# An antibody Fv against a Borreliella garinii DUF276 protein

The binder covered a largely hydrophobic helical patch, edged with charges, and an adjoining loop and strand on a DUF276 domain-containing protein from Borreliella garinii.

Target: MKKTYKFSLGKKKYAYLKAIYKTEAKDAIYKEIDTQIRDIYNKILTEKYIEMGTSLRYQDFLAPVSIIRGIKELRIGTCIKSDDTKKITELSESEFTFNKDENTKENEIIIFDTKKRLLINRE

Starting Fv: VH: EVQLVESGPGLVKPSETLSLTCTVSRFSSKFDFWTWIRQPPGKGLEWIGGIFLAGFTLYSSWAKSRVTISVDTSKNQFSLKLSSVTAADTAVYYCARLKIPGIGGPPSIDLWGQGTLVTVSS VL: DIQMTQSPSSLSASVGDRVTITCQSIKSISEIFVGWYQQKPGKAPKLLIYENNILHSGVPSRFSGSGSGTDFTLTISSLQPEDFATYYCAGQDSLSVPTTFGQGTKVEIK

A model of the two together, with the target as the first chain:
């Protein structure tokens, strides 16, 4: 009720997220790594990023992902849009910032969708 | 330097919840993993689980059904709750820091609290 | 979950002796994920060795670690009276369990 009223008054922003990693792991392990990265994003986003005005801190994801066995390098990409009309595959890499925080105004809420707007790539 | 102190009741009745708090002198890195380890009397070390400051938790296989670990950065504390305790849960409980030196880097537990004995007895 | 098995469970040795403690994982693991811990009676454990063979700050050079695959070794080249303790190996088991301890080896000074 109070949260619904705040969303009606606040400005929605839409996050497109990338996790780009390098590994020497074999093919069977890649699916496991991707699944664990997605699980980490889901847990953090549903538990920490629910309040209006919460800025997106890239190390919130970088630190837990760093415990995954086999990852050698990791970049956390973000792109914040005013609408969600584009698919993540339609965005160029130059539209993303990597390993940087995204500041949010107190009247803004970032909307996440890890199924449609989270891309996990192996390099 | 960073110090860790465990606190909580030393005696818990069977079927109740064991609740401990670790006070940390400071949280300085999001890459640190704040963990709980226990040692039953006369036995070895058993990893329970841990938490990143971002709220992401990991638990040992046996702990998933009974353990909740949480963190309160405003109080410089993280906590352990272990439900439905039995005599087998009697142990010295340590809070500790597991350090991750870099992305995909090997963890090590470089800081330990002094431990607190929790006895489960009717 | 990875299983770490230490041997022996206990040993007695004289000051000056060379002491060897072994740790075996159920499956092959990268040695950089192996660590060793020392615990004196009534005290919390302390990190001795991380990444298989790197001494933690302040640890005497008489301690060394080695091994690969499934077999890892802690060696004390010349046992000192202050080395009376229980020693634990630790390894990373899976992506969901960052540390698994061996059952410990108690070293007693004769």
């Amino acid at each position: 009720m109070k949260k619904t009223y705040k969303f009606s008054l606040g400005k929605k922003k839409y996050a497109y997220l990338k996790a780009i990693y390098k590994t020497e792991a074999k093919d069977a392990i890649y699916k496991e790594i991707d699944t664990q990265i997605r699980d980490i994003y889901n847990k953090i986003l549903t538990e920490k990023y629910i309040e209006m005005g919460t800025s997106l801190r890239y190390q919130d994801f970088l630190a837990p992902v760093s415990i995954i066995r086999g990852i050698k390098e990791l970049r956390i990409g973000t792109c914040i849009k005013s609408d969600d009309t584009k698919k993540i595959t339609e965005l160029s890499e130059s539209e993303f910032t990597f390993n940087k925080d995204e500041n949010t105004k107190e009247n803004e809420i970032i909307i996440f969708d890890t199924k449609k707007r989270l891309l996990i790539n192996r390099e | 330097e960073v110090q860790l102190v465990e606190s909580g009741p030393g005696l818990v009745k069977p079927s109740e919840t064991l609740s401990l708090t670790c006070t940390v002198s400071r949280f300085s890195s999001k890459f640190d993993f704040w963990t709980w380890i226990r040692q039953p009397p006369g036995k070895g070390l058993e990893w329970i689980g841990g938490i990143f400051l971002a709220g992401f938790t990991l638990y040992s296989s046996w702990a998933k059904s009974r353990v909740t670990i949480s963190v309160d950065t405003s109080k410089n504390q993280f906590s352990l709750k272990l439900s439905s305790v039995t005599a087998a849960d009697t142990a010295v409980y340590y809070c500790a820091r597991l350090k991750i030196p870099g992305i995909g880097g090997p963890p090590s537990i470089d800081l330990w609290g002094q431990g607190t004995l929790v006895t489960v007895s009717s | 979950d990875i299983q770490m098995t230490q041997s022996p469970s206990s040993l007695s040795a004289s000051v000056g002796d060379r002491v060897t403690i072994t740790c075996q994982s159920i499956k092959s693991i990268s040695e950089i994920f192996v660590g060793w811990y020392q615990q004196k009676p009534g005290k919390a454990p302390k990190l001795l060795i991380y990444e298989n063979n790197i001494l933690h700050s302040g640890v005497p050079s008489r301690f060394s670690g080695s091994g690969s695959g499934t077999d890892f070794t802690l060696t004390i080249s010349s046992l000192q009276p202050e080395d009376f303790a229980t020693y634990y190996c630790a390894g990373q088991d899976s992506l969901s369990v960052p540390t698994t301890f061996g059952q410990g080896t108690k070293v007693e000074i004769k």

All structures and binding outcomes here were computed, not measured. H: and L: mark the binder's heavy and light chains, each numbered sequentially rather than by an antibody scheme; unprefixed residues are the target's. Each candidate was made from and compared with the current lead, initially the starting Fv.

## H:F52L, L:D93M

H:Phe52 in CDR-H2 rested on Ala63, Pro64 and Ile67, while L:Asp93 in CDR-L3 grazed Arg69. The pair was predicted to be very harmful, leaving no reliable pose. Leucine may have covered the hydrophobic patch less well than a flat ring.

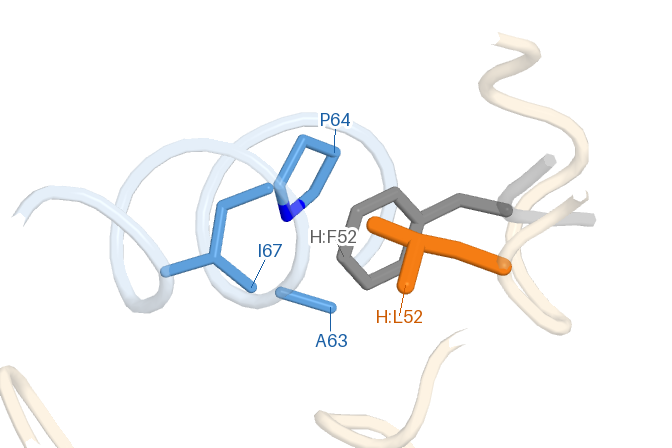
H:F52L near Ala63, Pro64 and Ile67, with the old side chain gray, the new orange and target residues blue. Each close-up shows one of several predicted models, with close polar atoms joined by dashes; the discussion ignores those that don't recur across predictions.

## H:G55K, H:I100A

H:Gly55 brushed Glu47, and H:Ile100 in CDR-H3 lay against Ile67. Computed binding went down sharply, with no dependable placement. Lysine might have strained CDR-H2, or alanine left a gap.

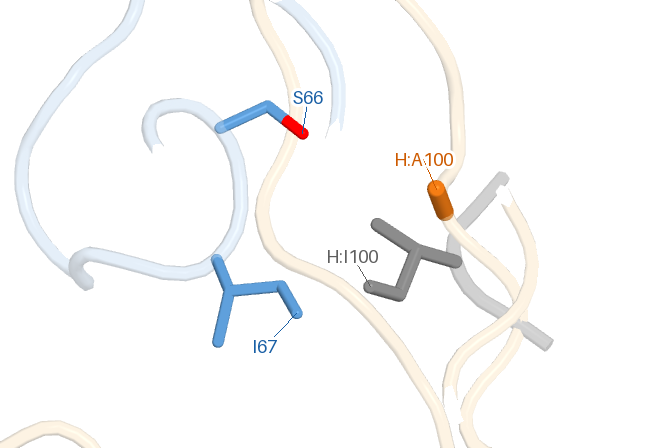
H:I100A with Ser66 and Ile67.

## H:I100S, L:I29V, L:F33P, L:D93L

H:Ile100 touched Ile67. In CDR-L1, L:Phe33 leaned on Arg69, which L:Ile29 and L:Asp93 only skimmed. The swaps were predicted to be harmless but no improvement, so the lead stayed. H:Ser100 hydrogen-bonded to Ser66 and L:Leu93 covered Ile67, perhaps offsetting the lost CDR-L1 contacts.

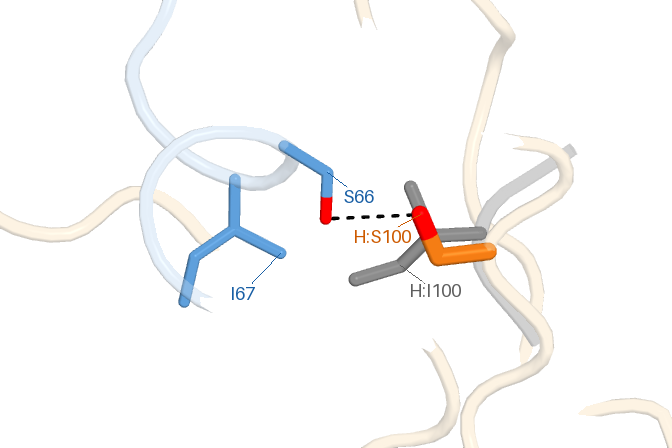
H:I100S with Ser66 and Ile67.

## H:F31S, H:G55S, H:I103F, L:L95V

H:Phe31 in CDR-H1 covered Gln59, Leu62 and Ala63, and H:Gly55 brushed Glu47. H:Ile103 met Ser66, Ile71, Glu73 and Leu74; L:Leu95 met Glu32, Gln36, Ile68 and Arg69. This candidate was computed to be unfavorable. H:Phe103 also reached Leu62 and Lys72, but the smaller H:Ser31 and L:Val95 hardly engaged, probably sacrificing more packing than was gained.

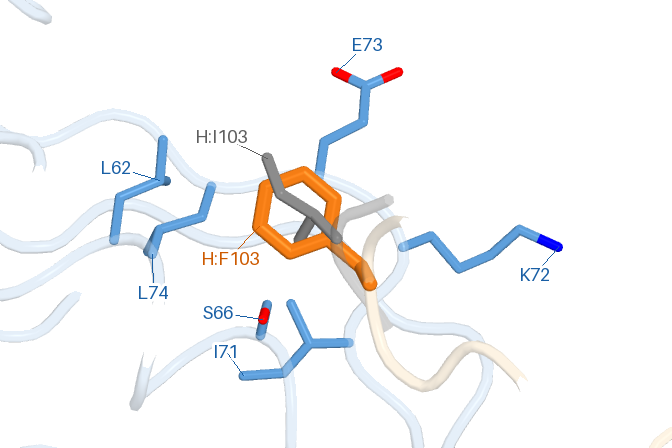
H:I103F among Leu62, Ser66, Ile71, Lys72, Glu73 and Leu74.

## H:K30Y, H:F31I, H:G105S, L:I29S

H:Lys30 touched Gln59 and formed a salt bridge with Asp60, close to the like-charged Lys48. H:Phe31 spanned Gln59, Leu62 and Ala63, while H:Gly105 grazed Ser66 and L:Ile29 grazed Arg69. Computed binding fell. H:Tyr30 kept only Gln59, H:Ile31 only Ala63, and neither serine held contact, suggesting that thinner coverage was the cost.

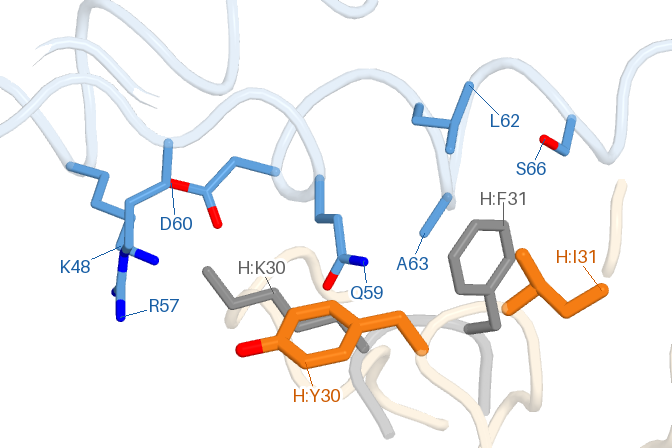
H:K30Y and H:F31I near Lys48, Gln59, Asp60, Leu62 and Ala63.

## H:K30E, H:L53P

H:Lys30 paired with Asp60, and H:Leu53 just reached Lys48. Together the swaps were predicted to be harmful. H:Glu30 now faced Asp60 with a like charge, and H:Ala54 slipped off Ile44, possibly because proline reshaped CDR-H2.

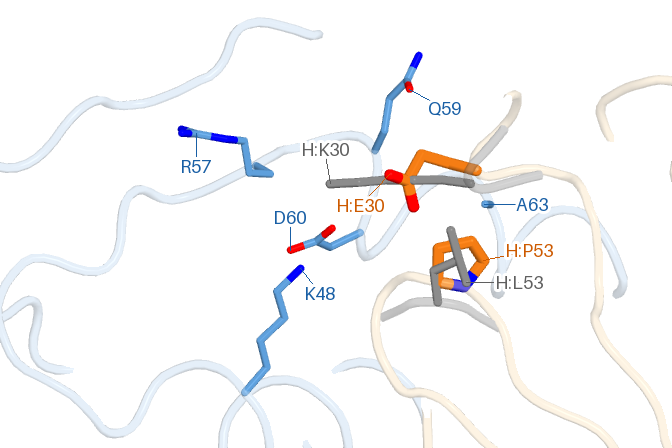
H:K30E and H:L53P near Lys48, Gln59 and Asp60.

## H:L58K, L:L95G

H:Leu58 sat on Ile67, and L:Leu95 spanned Glu32, Gln36, Ile68 and Arg69. The result was computed to be strongly unfavorable, without a credible pose. Both a charge beside Ile67 and the removal of a broadly packed side chain were plausible causes.

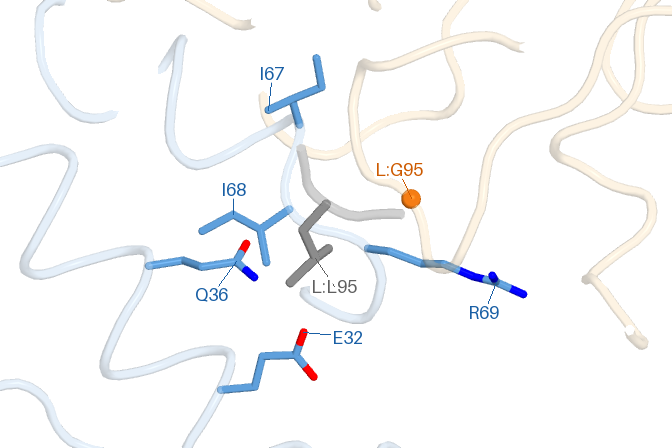
L:L95G overlaid on the lead's pose, with Glu32, Gln36, Ile68 and Arg69.

## H:I100L, H:G102N, H:G104D, L:F33Q

H:Ile100 contacted Ile67 and L:Phe33 contacted Arg69. H:Gly102 skimmed Ser66, with which H:Gly104 shared a backbone hydrogen bond. Computed binding went down. H:Leu100 retained Ile67, while H:Asp104 traded the backbone bond for a salt bridge with Lys72, and L:Gln33 scarcely reached Arg69. Replacing two glycines may have restricted the shape of CDR-H3.

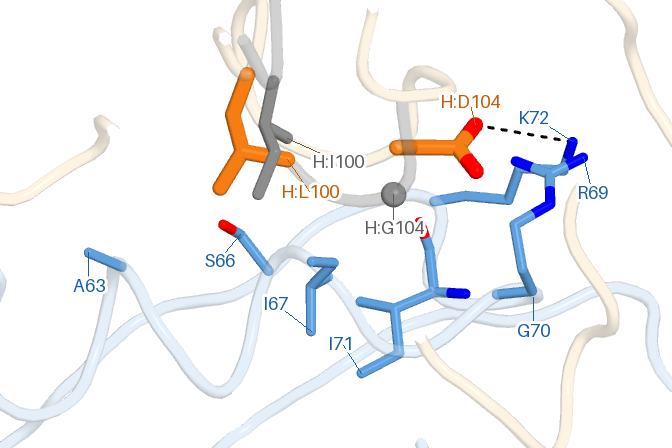
H:G104D and H:I100L near Ser66, Ile67, Ile71 and Lys72.

## H:K30M, H:A54V

H:Lys30 lay between Asp60 and Lys48, and H:Ala54 touched Ile44 and Asp60. The pair was predicted to be helpful and became the current lead. H:Val54 additionally reached Pro64, H:Phe33 gained Ile67, and H:Met30 made only light contacts. Fuller hydrophobic packing and less repulsion from Lys48 may have outweighed the lost salt bridge.

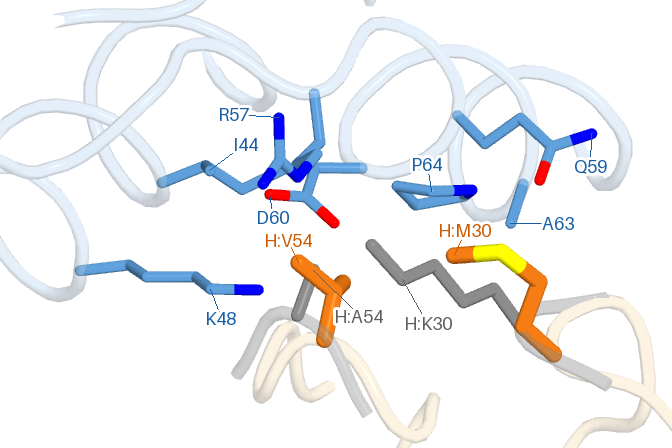
H:A54V and H:K30M near Ile44, Lys48, Asp60 and Pro64.

## H:F31M, H:F52P, H:F56L, L:Q92W

H:Phe31 covered Leu62 and Ala63; H:Phe52 covered Ala63, Pro64 and Ile67; H:Phe56 covered Ile40, Lys43 and Pro64. L:Gln92 touched Arg69 and bonded to it through the backbone. Computed binding dropped steeply, and the pose became uncertain. Losing three rings probably stripped the hydrophobic core, although the bulky tryptophan could have contributed.

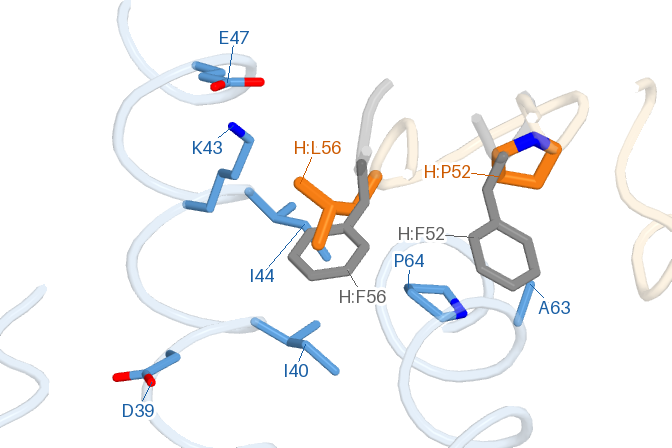
H:F56L and H:F52P near Ile40, Lys43, Ala63 and Pro64.

## H:S28P, H:M30R, H:P107M, L:D93S

H:Met30 brushed Gln59, Asp60 and Ala63, and L:Asp93 brushed Arg69; H:Ser28 and H:Pro107 had no lasting contact. This set was predicted to be very harmful. H:Arg30 restored the Asp60 salt bridge but also the like charge beside Lys48. H:Met107 reached Ile67 and L:Ser93 bonded to Arg69, yet H:Val54 left Pro64, and H:Phe33 and L:Pro98 left Ile67, suggesting a poorer overall fit.

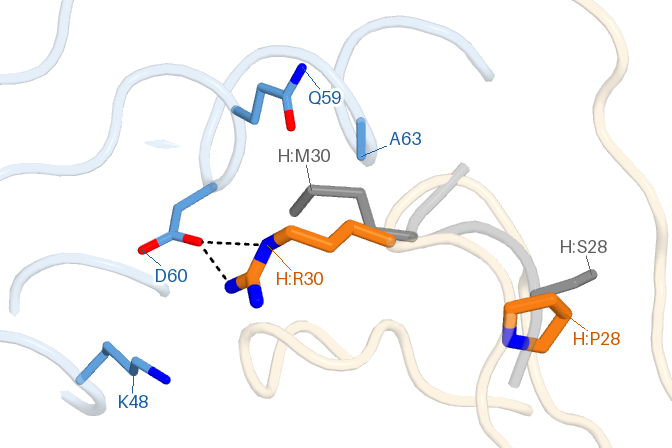
H:M30R and H:S28P near Lys48, Gln59 and Asp60.

## H:M30G, H:V54S

H:Met30 lightly touched Gln59, Asp60 and Ala63, while H:Val54 nestled against Ile44, Asp60 and Pro64. The swaps were computed to be highly unfavorable. H:Ser54 missed Pro64 and H:Phe33 lost Ile67. Glycine also lacked a charge, so simply avoiding Lys48 seemed insufficient without hydrophobic bulk at these sites.

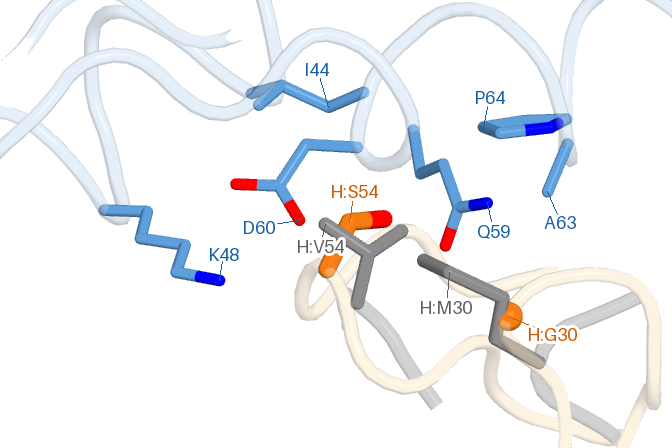
H:V54S and H:M30G near Ile44, Asp60 and Pro64.

## H:P107R, L:D93P

H:Pro107 held no target contact, and L:Asp93 grazed Arg69. Computed binding went up, making this candidate the current lead. H:Arg107 hydrogen-bonded to the backbone of Ser66 and Ile67, and L:Gln92 to that of Ile67. The L:Pro93 and L:Ser94 backbones bonded to Arg69, although H:Gly104 released Ser66. Arginine probably suited the exposed carbonyls at the helix end, while proline may have steadied CDR-L3.

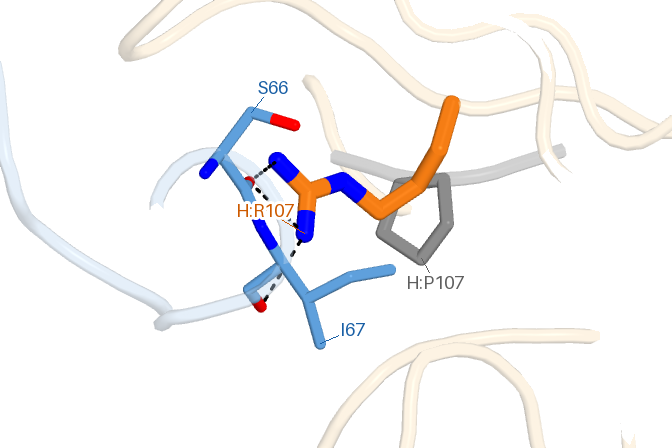
H:P107R with Ser66 and Ile67.

## H:F31I, H:F52Y

H:Phe31 rested on Leu62, Ala63 and Ser66, beside H:Phe52 on Ala63, Pro64 and Ile67. Though chemically modest, the swaps were predicted to be very harmful, and no trustworthy pose emerged. Isoleucine had covered less surface earlier, and tyrosine's hydroxyl may have lacked room or a partner.

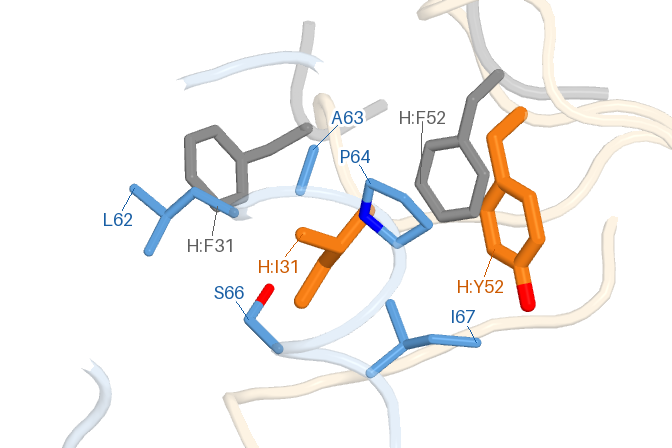
H:F31I and H:F52Y near Leu62, Ala63, Pro64 and Ile67.

## H:F52Y, H:L58F, H:R107D, L:F33D

H:Phe52 and H:Leu58 both met Ile67, H:Arg107 bonded to the Ser66 and Ile67 backbone, and L:Phe33 leaned on Arg69. Computed binding plunged, with no settled pose. Larger side chains may have crowded Ile67, and aspartate could not replace arginine as a hydrogen-bond donor.

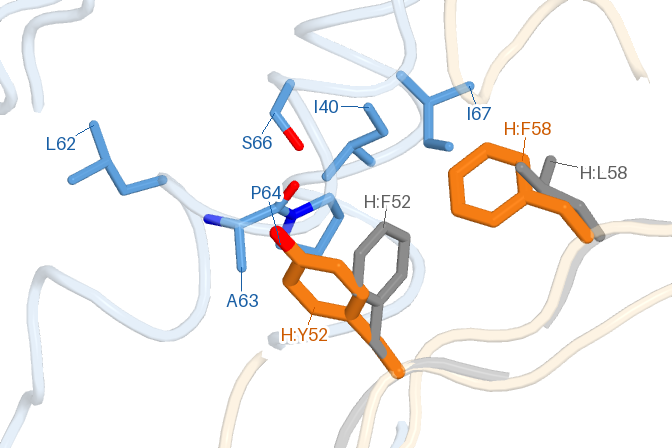
H:F52Y and H:L58F overlaid on the lead's pose, near Ala63, Pro64 and Ile67.

## H:V54A, H:L58E, H:P101D, L:P98V

H:Val54 contacted Ile44, Lys48, Asp60 and Pro64. H:Leu58 and L:Pro98 flanked Ile67, while H:Pro101 made no regular contact. The combination was computed to be strongly unfavorable. H:Ala54 kept only Asp60, H:Glu58 merely skimmed Gln36 and Ile67, and L:Val98 disengaged. New hydrogen bonds to Ser66 and Arg69 apparently could not repay the lost packing.

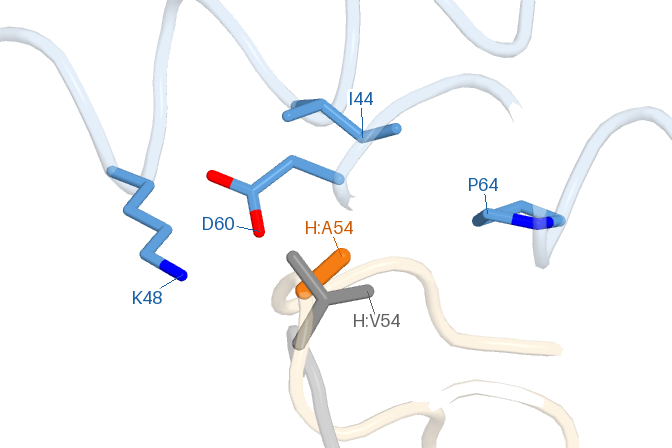
H:V54A with Ile44, Lys48, Asp60 and Pro64.

## H:L53E, H:P101D, H:P106R, L:I29T

None of H:Leu53, H:Pro101, H:Pro106 or L:Ile29 consistently touched the target. The swaps were predicted to be helpful and were carried forward. Their replacements made no steady contact either, so direct contacts did not explain the gain. Elsewhere, H:Met30 reached Leu62, the H:Val54 backbone bonded to Lys48, H:Gly104 switched its backbone bond from Ile71 to Ser66, and H:Leu58 left Ile67. The loops may have settled differently.

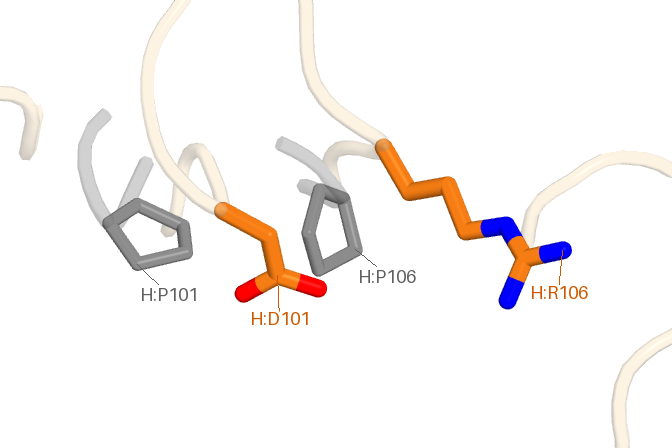
Close-up of H:P106R and H:P101D, with no target residue near enough to draw.

## Final design

The best design combined H:K30M, H:L53E, H:A54V, H:P101D, H:P106R, H:P107R, L:I29T and L:D93P. Its predicted binding was far better than the start's, with a confidently modelled interface.

Final Fv: VH: EVQLVESGPGLVKPSETLSLTCTVSRFSSMFDFWTWIRQPPGKGLEWIGGIFEVGFTLYSSWAKSRVTISVDTSKNQFSLKLSSVTAADTAVYYCARLKIDGIGGRRSIDLWGQGTLVTVSS VL: DIQMTQSPSSLSASVGDRVTITCQSIKSTSEIFVGWYQQKPGKAPKLLIYENNILHSGVPSRFSGSGSGTDFTLTISSLQPEDFATYYCAGQPSLSVPTTFGQGTKVEIK

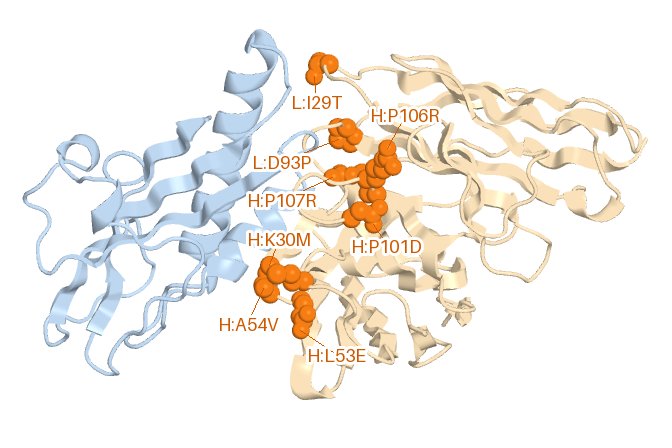
The whole final complex, with the target pale blue, the binder pale orange and side chains differing from the start as orange spheres.

## What the target wants

Every candidate combined swaps, so individual preferences remained inferences. The predictions favored a hydrophobic core: H:Phe31 on Leu62 and Ala63, H:Phe52 on Ala63, Pro64 and Ile67, and H:Phe56 on Ile40, Lys43, Ile44 and Pro64. Around it, they favored uncharged bulk from H:Met30 and H:Val54, with H:Ile103 against Ile71 and Leu74 and L:Leu95 by Glu32 and Gln36.

At the helix end and loop, they favored hydrogen bonds to the target's backbone: H:Gly104 to Ser66, H:Arg107 to Ile67, and L:Ser94, beside L:Pro93, to Arg69. Arg69 also lay against L:Phe33 and formed a salt bridge with L:Glu51, perhaps offsetting the nearby charge of H:Arg107.

The predictions disfavored replacing the core phenylalanines, especially H:Phe52, shrinking H:Val54 or L:Leu95, and placing a charge at H:30 or H:58. A new salt bridge alone was no assurance of better computed binding.